# Antibody Fv variants against a SnoaL-like polyketide cyclase

Target, a bacterial SnoaL-like polyketide cyclase: MTNKELIKSFFYEGYGNKNYNFVLEHVAKDYVDHSPAGARSNEDAVGILKCVSNMFEGMNVEIMDIFEENGMVATRVKYDAIHAGECMGIQATGRHITFEALENFKIENGKIVESWGYWPNKEIEQLLQL

Starting Fv, with VH and VL each numbered sequentially: VH: QVQLQESGPGLVKPSETLSLTCTVSGFSPGFLKYHWVRQAPGKGLEWLGVIDQDGPPIYNTPFTSRLTISVDTSKNQFSLKLSSVTAADTAVYYCARRAVPYELHWGQGTLVTVSS VL: EIVLTQSPDFQSVTPKEKVTITCRASQSVRKMLHWYQQKPDQSPKLLIKHATTLESGIPSRFSGSGSGTDFTLTINSLEAEDAATYYCQQSYDHPWTFGQGTKLEIK

The predicted pose of the binder on its target:
């Protein structure tokens, strides 16, 4: 599995299929998430994905751009979902929302070991308040 | 601010079930993990287990047959039940809550004595 | 299960001295090793997370180092209030485990 294939599979399996065993197998035990969510293990990463699944129903993830150099995979990702649970202090609205994020992943020995990424939280919050 | 408080009987008879509840006050966003830790008098800290909002719990190996940890997010409570207790189970019991990645809050602890 | 062995078990120390406590893991825990301080009749207090990161509100005289199997907690200029028992704890594998503790007393 190439590094790009690993990252594509991570998005598809983790967000789309909720296959948390795939995440535990392919994310390092001491994984470091440099985003505000701040995971520090593959189990933390599963916890974050579960939190996302509780906030957003029917999440579809589409990779818009993907590049690799020197064990770093850079992505632009489009998310489509229904706001179905409390998010940023806002109770479920039932609104369909769409947003994009930029996320970079460092891969060593077939495992995701670090990531950097931000969801556009200000824009998401504004969409949920409409 | 988040505060944790253990509650339950301070005295439990041998062979019976030790039952404790930890009540969490204050708003708690994000994905949360709920821990129980104990400390026998004059001894070190011993991790008992953890549960998250989705379960199932993970227990320390010696306790897998006797320990039940549960969470009720609607009441902001999580619980410990330890069956078939002996004098060796006399300890201060701490609840603790961790937000991902590592923001940790401890209760004050409650002494449970196992005695006839 | 991952065994954490602390050294020393007990140390009598003089104020303003440098104190070093070690923690050895029976297998690599990478950087997933944390340090706690516990005073009598109190809950454990997190000092250092992920081997080296000082917890908010903890004095800068405390520092942590190491990765893998060998870890050190350092108190660079001991104060009387630092008399306590110190524990390391690993979060790499379940069950999570603590070291046996190191008790510091003031001479």
């Amino acid at each position: 599995m190439t590094n790009k294939e690993l990252i594509k599979s991570f998005f598809y399996e983790g967000y789309g299929n909720k296959n948390y065993n795939f995440v535990l197998e392919h994310v390092a035990k001491d994984y470091v998430d440099h985003s505000p969510a701040g995971a520090r293990s593959n189990e933390d990463a599963v916890g974050i994905l579960k939190c996302v699944s509780n906030m957003f129903e029917g999440m579809n993830v589409e990779i818009m751009d993907i590049f690799e150099e020197n064990g770093m995979v850079a992505t632009r990702v489009k998310y489509d979902a229904i706001h179905a649970g409390e998010c940023m202090g806002i109770q479920a609205t039932g609104r369909h929302i769409t947003f994009e994020a930029l996320e970079n992943f460092k891969i060593e020995n077939g495992k995701i070991v670090e990531s950097w990424g931000y969801w556009p939280n200000k824009e998401i919050e504004q969409l949920l308040q409409l | 601010q988040v505060q944790l408080q253990e509650s339950g009987p301070g005295l439990v008879k041998p062979s019976e079930t030790l039952s404790l509840t930890c009540t969490v006050s204050g708003f708690s966003p994000g994905f949360l993990k709920y821990h129980w830790v104990r400390q026998a008098p004059g001894k070190g800290l011993e991790w008992l287990g953890v549960i998250d909002q989705d379960g199932p719990p993970i227990y320390n190996t010696p306790f897998t047959s006797r320990l039940t940890i549960s969470v009720d997010t609607s009441k902001n409570q999580f619980s410990l039940k330890l069956s078939s207790v002996t004098a060796a189970d006399t300890a201060v019991y701490y609840c603790a809550r961790r937000a991902v990645p590592y923001e940790l809050h401890w209760g004050q602890g409650t002494l449970v004595t196992v005695s006839s | 299960e991952i065994v954490l062995t602390q050294s020393p078990d007990f140390q009598s120390v003089t104020p303003k001295e440098k104190v070093t406590i070690t923690c050895r893991a029976s297998q690599s825990v990478r950087k997933m090793l944390h340090w706690y301080q516990q005073k009598p009749d109190q809950s454990p207090k997190l000092l250092i997370k992920h081997a080296t990161t000082l917890e908010s509100g903890i004095p800068s005289r405390f520092s942590g180092s190491g990765s893998g199997t060998d870890f050190t907690l350092t108190i660079n200029s001991l104060e009387a209030e630092d008399a306590a028992t110190y524990y390391c704890q690993q979060s790499y594998d379940h069950p999570w485990t603590f070291g046996q503790g190191t008790k510091l007393e003031i001479k």

All structures and effects on binding described here are computed, and none has been tested by experiment.

## Step 1: VH P56D

The starting Fv is the first template. Its VH P56, in CDR-H2, makes no steady contact with the target. What does a swap to aspartate do?

Result: P56D is expected to greatly enhance affinity, and this variant becomes the template. VH D56 forms a salt bridge with target K50, and nearby VH D54 gains a hydrogen bond to target N54. The benefit probably comes from placing a negative charge beside this helical lysine.

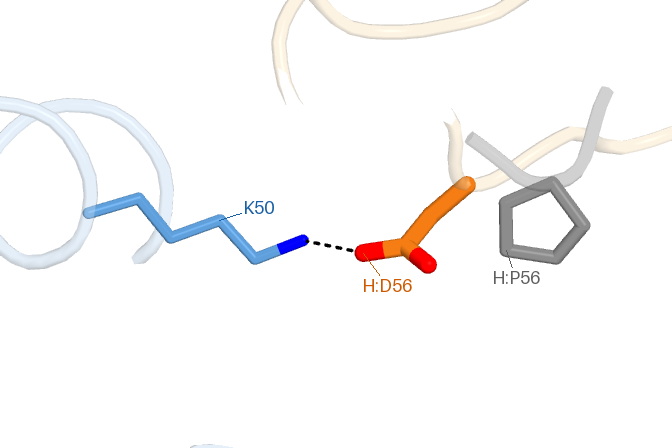
VH P56D beside target K50, with the old side chain in gray, the new one in orange and target residues in blue. The close-ups each come from a single predicted structure, whose polar contacts are dashed; a bond that most other predictions lack is treated as absent in the text.

## Step 2: VH P101G

VH P101, in CDR-H3, rests against target loop residues A37 and G38. How does glycine compare?

Result: The swap is predicted to be strongly deleterious and is dropped. The variant has no reliable modeled pose. Proline's ring may both supply contact surface and stiffen CDR-H3, and glycine can do neither.

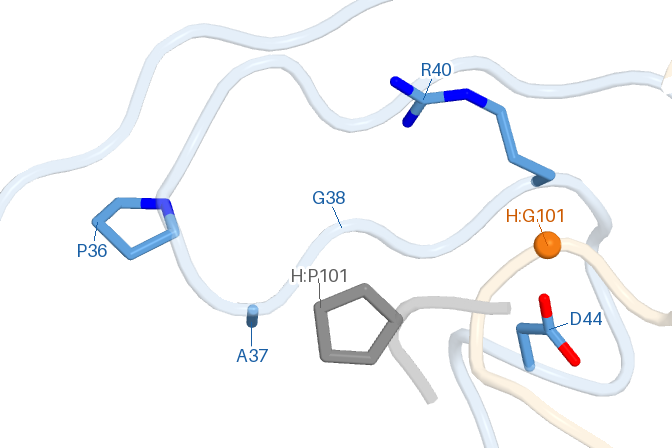
VH P101G laid onto the template's pose, with target P36, A37, G38, R40 and D44.

## Step 3: VL Y92G

In CDR-L3, VL Y92 lies against target K29. What follows from replacing it with glycine?

Result: Y92G is expected to be a much weaker binder, so the template stands. Its placement on the target is uncertain. An aromatic ring can cover the hydrocarbon stem of a lysine, and losing that surface is a plausible cause.

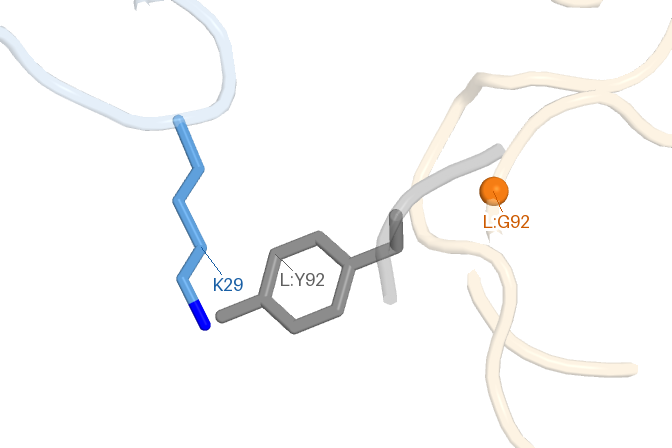
VL Y92G, shown with target K29.

## Step 4: VL D93E

VL D93, also in CDR-L3, forms a salt bridge with target K29. What is the effect of glutamate, with the same charge and an extra methylene?

Result: The swap is predicted to impair binding and is not kept. The bridge to K29 survives. Elsewhere, VH D54 trades its hydrogen bond to target N54 for a salt bridge with target K50, and VH P101 loses contact with target A37. The longer side chain may shift how the Fv sits, though the contacts give no clear explanation.

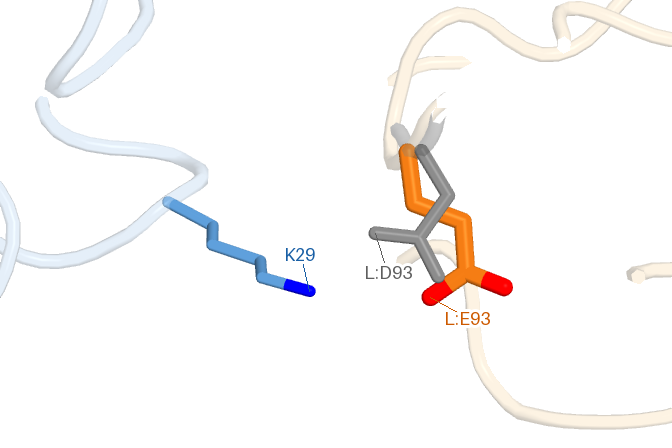
VL D93E, shown with target K29.

## Step 5: VL D93W

What happens when tryptophan replaces VL D93, the salt-bridge partner of target K29?

Result: Tryptophan is expected to reduce affinity sharply, and aspartate stays. No dependable pose emerges. The indole has no charge to pair with the lysine, and its bulk may be hard to accommodate.

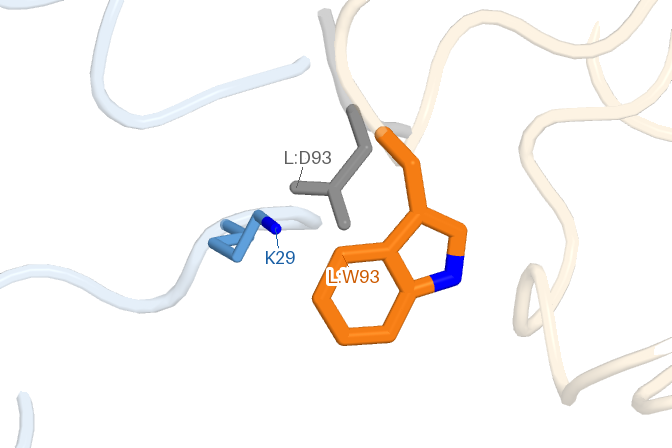
VL D93W, shown with target K29.

## Step 6: VL M32T

VL M32, in CDR-L1, packs against target K29 and D30. How does the shorter, branched threonine fare?

Result: M32T is predicted to be highly deleterious and is set aside. Threonine only grazes target D30, which VL Y92 now contacts. VH V100 loses target I48, and VH D54 again switches from target N54 to a salt bridge with target K50. Threonine probably lacks the reach to lie along both loop residues.

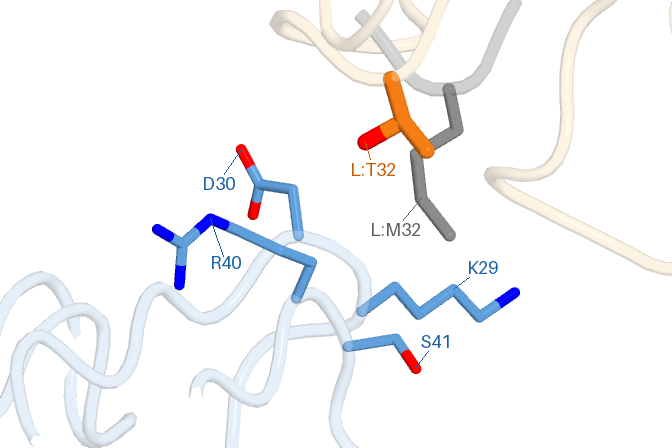
VL M32T with target K29, D30, R40 and S41.

## Step 7: VH V100S

VH V100, in CDR-H3, sits against the target's helical residues D44 and I48. What does serine do here?

Result: A far weaker binder is expected, so valine is retained. The complex cannot be modeled with confidence. Small and polar, serine is likely a poor partner for the hydrophobic side chain of I48.

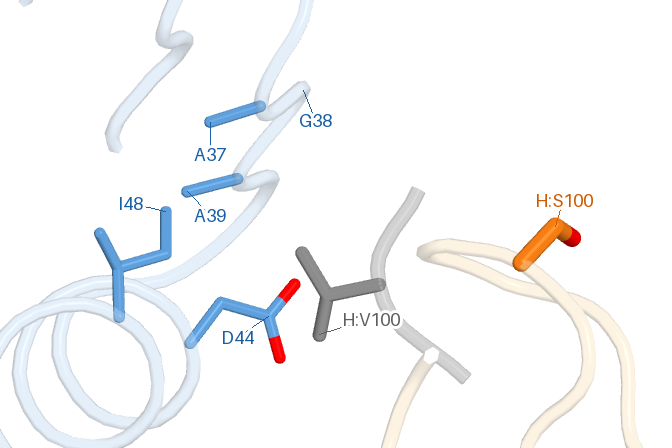
VH V100S laid onto the template's pose, with target A37, G38, A39, D44 and I48.

## Step 8: VL D93I

VL D93 pairs with the charge of target K29. How does isoleucine, nonpolar and more compact than tryptophan, compare?

Result: D93I is predicted to impair binding severely, leaving the template unchanged. Its pose is too uncertain to assign contacts. With nonpolar residues of different sizes both disfavored, the missing charge seems a likelier cause than bulk alone.

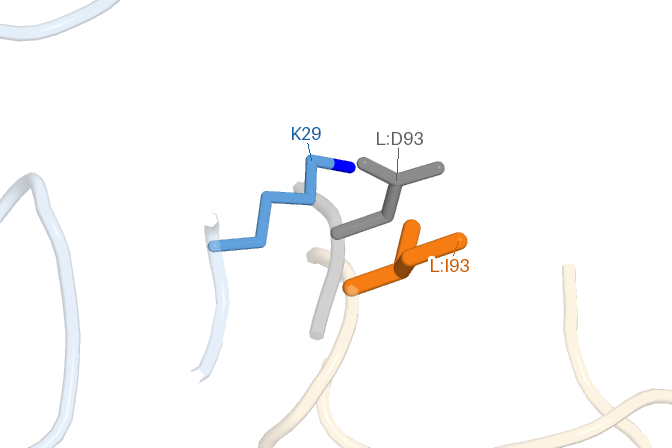
VL D93I, shown with target K29.

## Step 9: VL R30E

VL R30, in CDR-L1, packs against target D30 and forms a salt bridge with it. What comes of a swap to glutamate?

Result: The swap is expected to reduce affinity greatly and is discarded. No trustworthy binding arrangement is found. Reversing the charge presumably turns attraction to target D30 into repulsion.

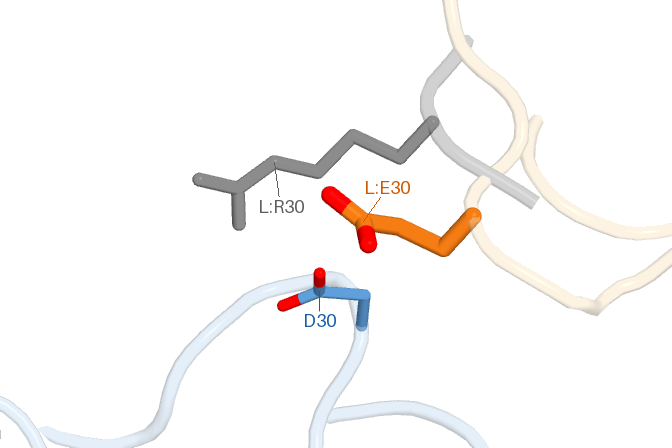
VL R30E, shown with target D30.

## Step 10: VH D54N

VH D54, in CDR-H2, hydrogen-bonds to target N54. What changes with asparagine, its uncharged counterpart?

Result: D54N is predicted to be strongly beneficial and joins P56D in the template. VH N54 hydrogen-bonds to the backbone of target G47. VH F31 gains target D44 and I48 while leaving K50, VH K33 moves its salt bridge from target E43 to D44, and VH D52 loses its bridge to target K50. Unlike a carboxylate, the amide can donate a hydrogen bond to a backbone carbonyl, which may explain the gain. It may also ease charge crowding between VH D52 and D56.

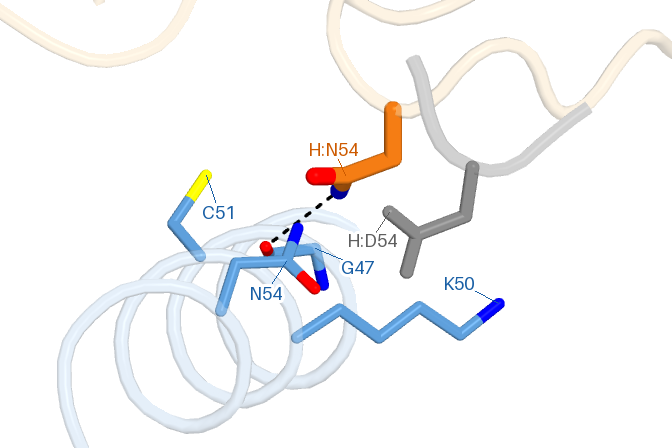
VH D54N with target G47, K50, C51 and N54.

## Step 11: VH P101G

In the updated template, VH P101 lies against target R40. What does glycine do in this setting?

Result: Glycine is expected to reduce affinity, and proline remains. VH G101 makes only glancing contact with target G38 and R40. VH F31 gains a backbone-to-backbone hydrogen bond with target A37 and VH Y102 meets target R40, while VL M32 loses target K29. The new contacts apparently do not make up for proline's packing and rigidity.

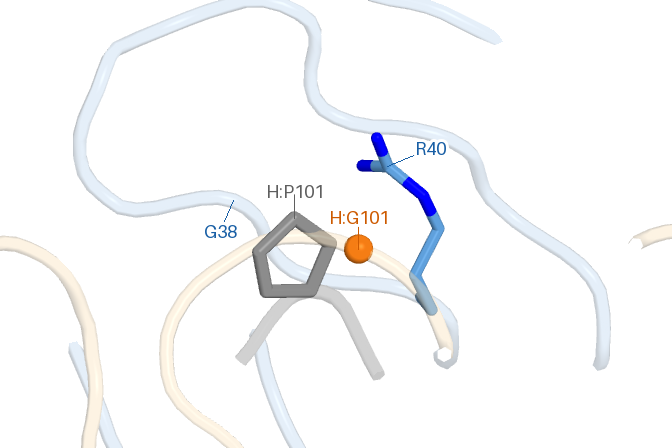
VH P101G with target G38 and R40.

## Step 12: VL M32F

VL M32 still spans target K29 and D30. How does phenylalanine fare in its place?

Result: This variant is expected to be a much weaker binder and is not carried forward. VL F32 contacts target D30 but not K29, while VH N54 gains packing against target K50. Threonine also lost K29, which suggests that methionine's long, flexible chain fits this loop better than a short branch or a rigid ring.

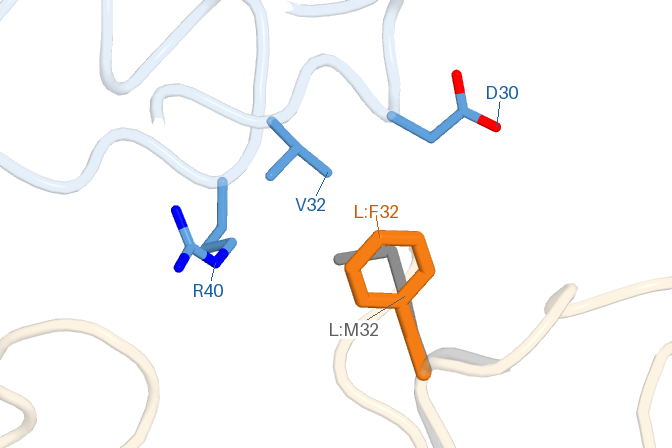
VL M32F, with the template laid onto the variant's pose, beside target D30, V32 and R40.

## Step 13: VL D93R

VL D93 retains its salt bridge to target K29. What is the effect of arginine?

Result: Arginine is predicted to be strongly deleterious, so the template holds. VL R93 packs against K29, bringing positive charges close together. Likely repulsion in place of a salt bridge would account for the loss.

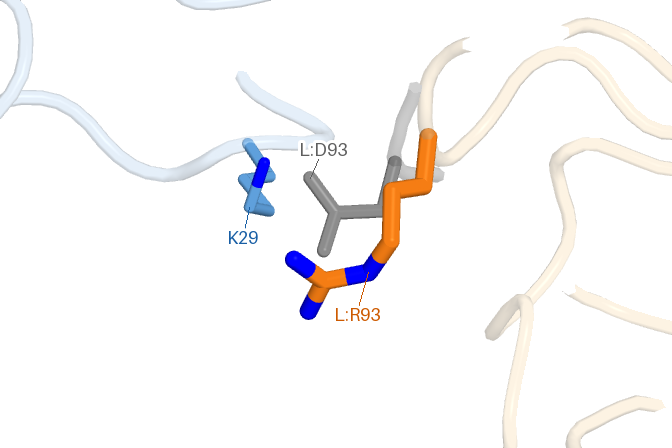
VL D93R, shown with target K29.

## Step 14: VH K33F

VH K33, in CDR-H1, forms a salt bridge with target D44. What follows from a swap to phenylalanine?

Result: K33F is predicted to improve binding and enters the template. The ring only brushes target E43 and D44. Around target K50, VH D52 regains its salt bridge, and VH F31 and N54 gain packing. Meanwhile, VH F31 leaves target D44 and I48, and VH Q53 leaves target C51. The ring's own contacts do not explain the gain, which may arise indirectly as the loops settle around K50.

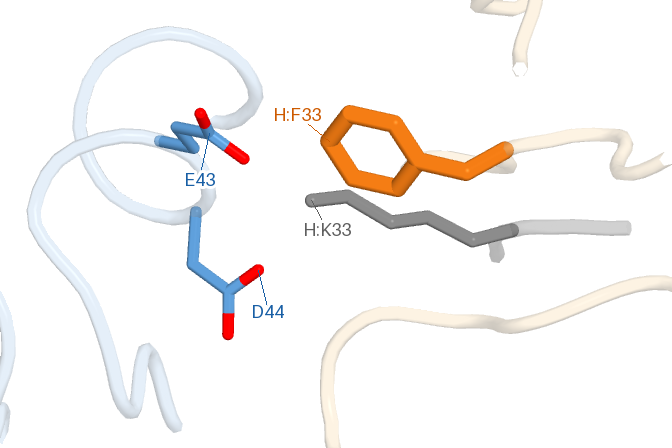
VH K33F with target E43 and D44.

## Step 15: VH P101G

With VH F33 in place, VH P101 again rests on target A37 and G38. How does glycine compare now?

Result: The swap is predicted to impair binding and is left out. The backbone of VH G101 hydrogen-bonds to target D44, but the packing against A37 and G38 is gone, as is that of VL H94 against target E43. Glycine is disfavored in every template tried, consistent with proline helping to shape CDR-H3.

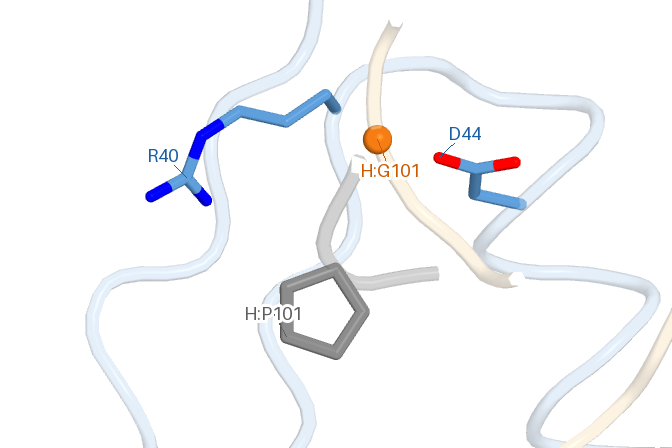
VH P101G, with the template laid onto the variant's pose, beside target R40 and D44.

## Step 16: VH V100W

VH V100 contacts target D44 and I48. What does the larger tryptophan do?

Result: V100W is expected to reduce affinity substantially, and valine stays. The indole touches target A37 and G47 as well as D44 and I48, but VH P101 loses A37. Despite its wider reach, the ring may push CDR-H3 out of a close fit.

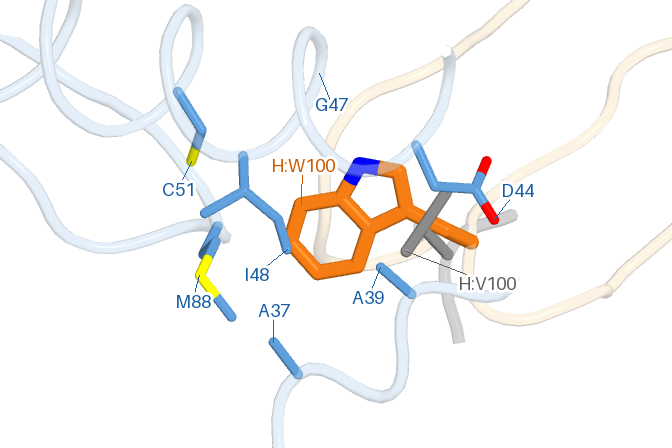
VH V100W with target A37, A39, D44, G47, I48, C51 and M88.

## The best design and what the target favors

The best design carries VH K33F/D54N/P56D with VL unchanged. It is expected to be a far stronger binder than the starting Fv, and its interface is modeled with confidence.

Its sequence: VH: QVQLQESGPGLVKPSETLSLTCTVSGFSPGFLFYHWVRQAPGKGLEWLGVIDQNGDPIYNTPFTSRLTISVDTSKNQFSLKLSSVTAADTAVYYCARRAVPYELHWGQGTLVTVSS VL: EIVLTQSPDFQSVTPKEKVTITCRASQSVRKMLHWYQQKPDQSPKLLIKHATTLESGIPSRFSGSGSGTDFTLTINSLEAEDAATYYCQQSYDHPWTFGQGTKLEIK

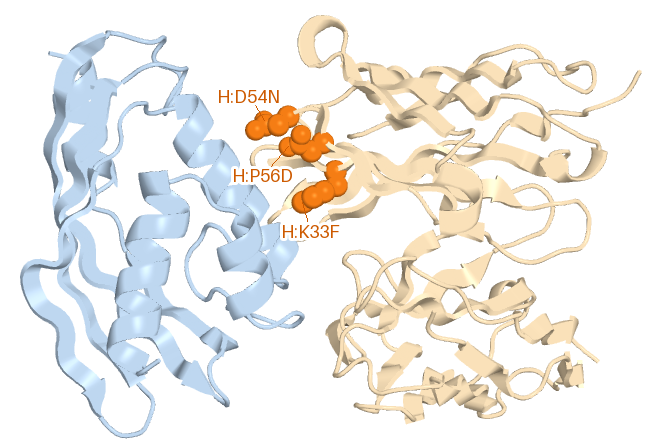
The whole final complex, with the target in pale blue, the binder in pale orange and the side chains that differ from the start as orange spheres.

Along the target's helical surface, the predictions favor acidic side chains at VH 52 and 56, both paired with target K50. Between them they prefer a neutral amide, VH N54, which in the final model packs against K50 and hydrogen-bonds to target N54. VH F31 covers target G47, K50 and C51, and phenylalanine is preferred to lysine at VH 33 despite little direct contact. In CDR-H3, VH R98 pairs with target D44, compact and nonpolar VH V100 meets target D44 and I48, and rigid VH P101 rests on target A37 and G38.

At the target's K29 and D30 loop, the predictions favor opposite charges supported by packing: VL D93 and aromatic VL Y92 against K29, VL R30 against D30, and flexible VL M32 across both. VL H50 and H94 contact target R40 and E43, respectively, although they were not varied, nor were VH F31, D52 and R98.

The predictions argue against reversing the charge at VL 30, lengthening or losing the acid at VL 93, and placing glycine at VL 92 or VH 101. At VL 32 and VH 100, both the smaller and the bulkier replacements are disfavored, suggesting that this target needs a close match in side-chain size and shape as well as charge.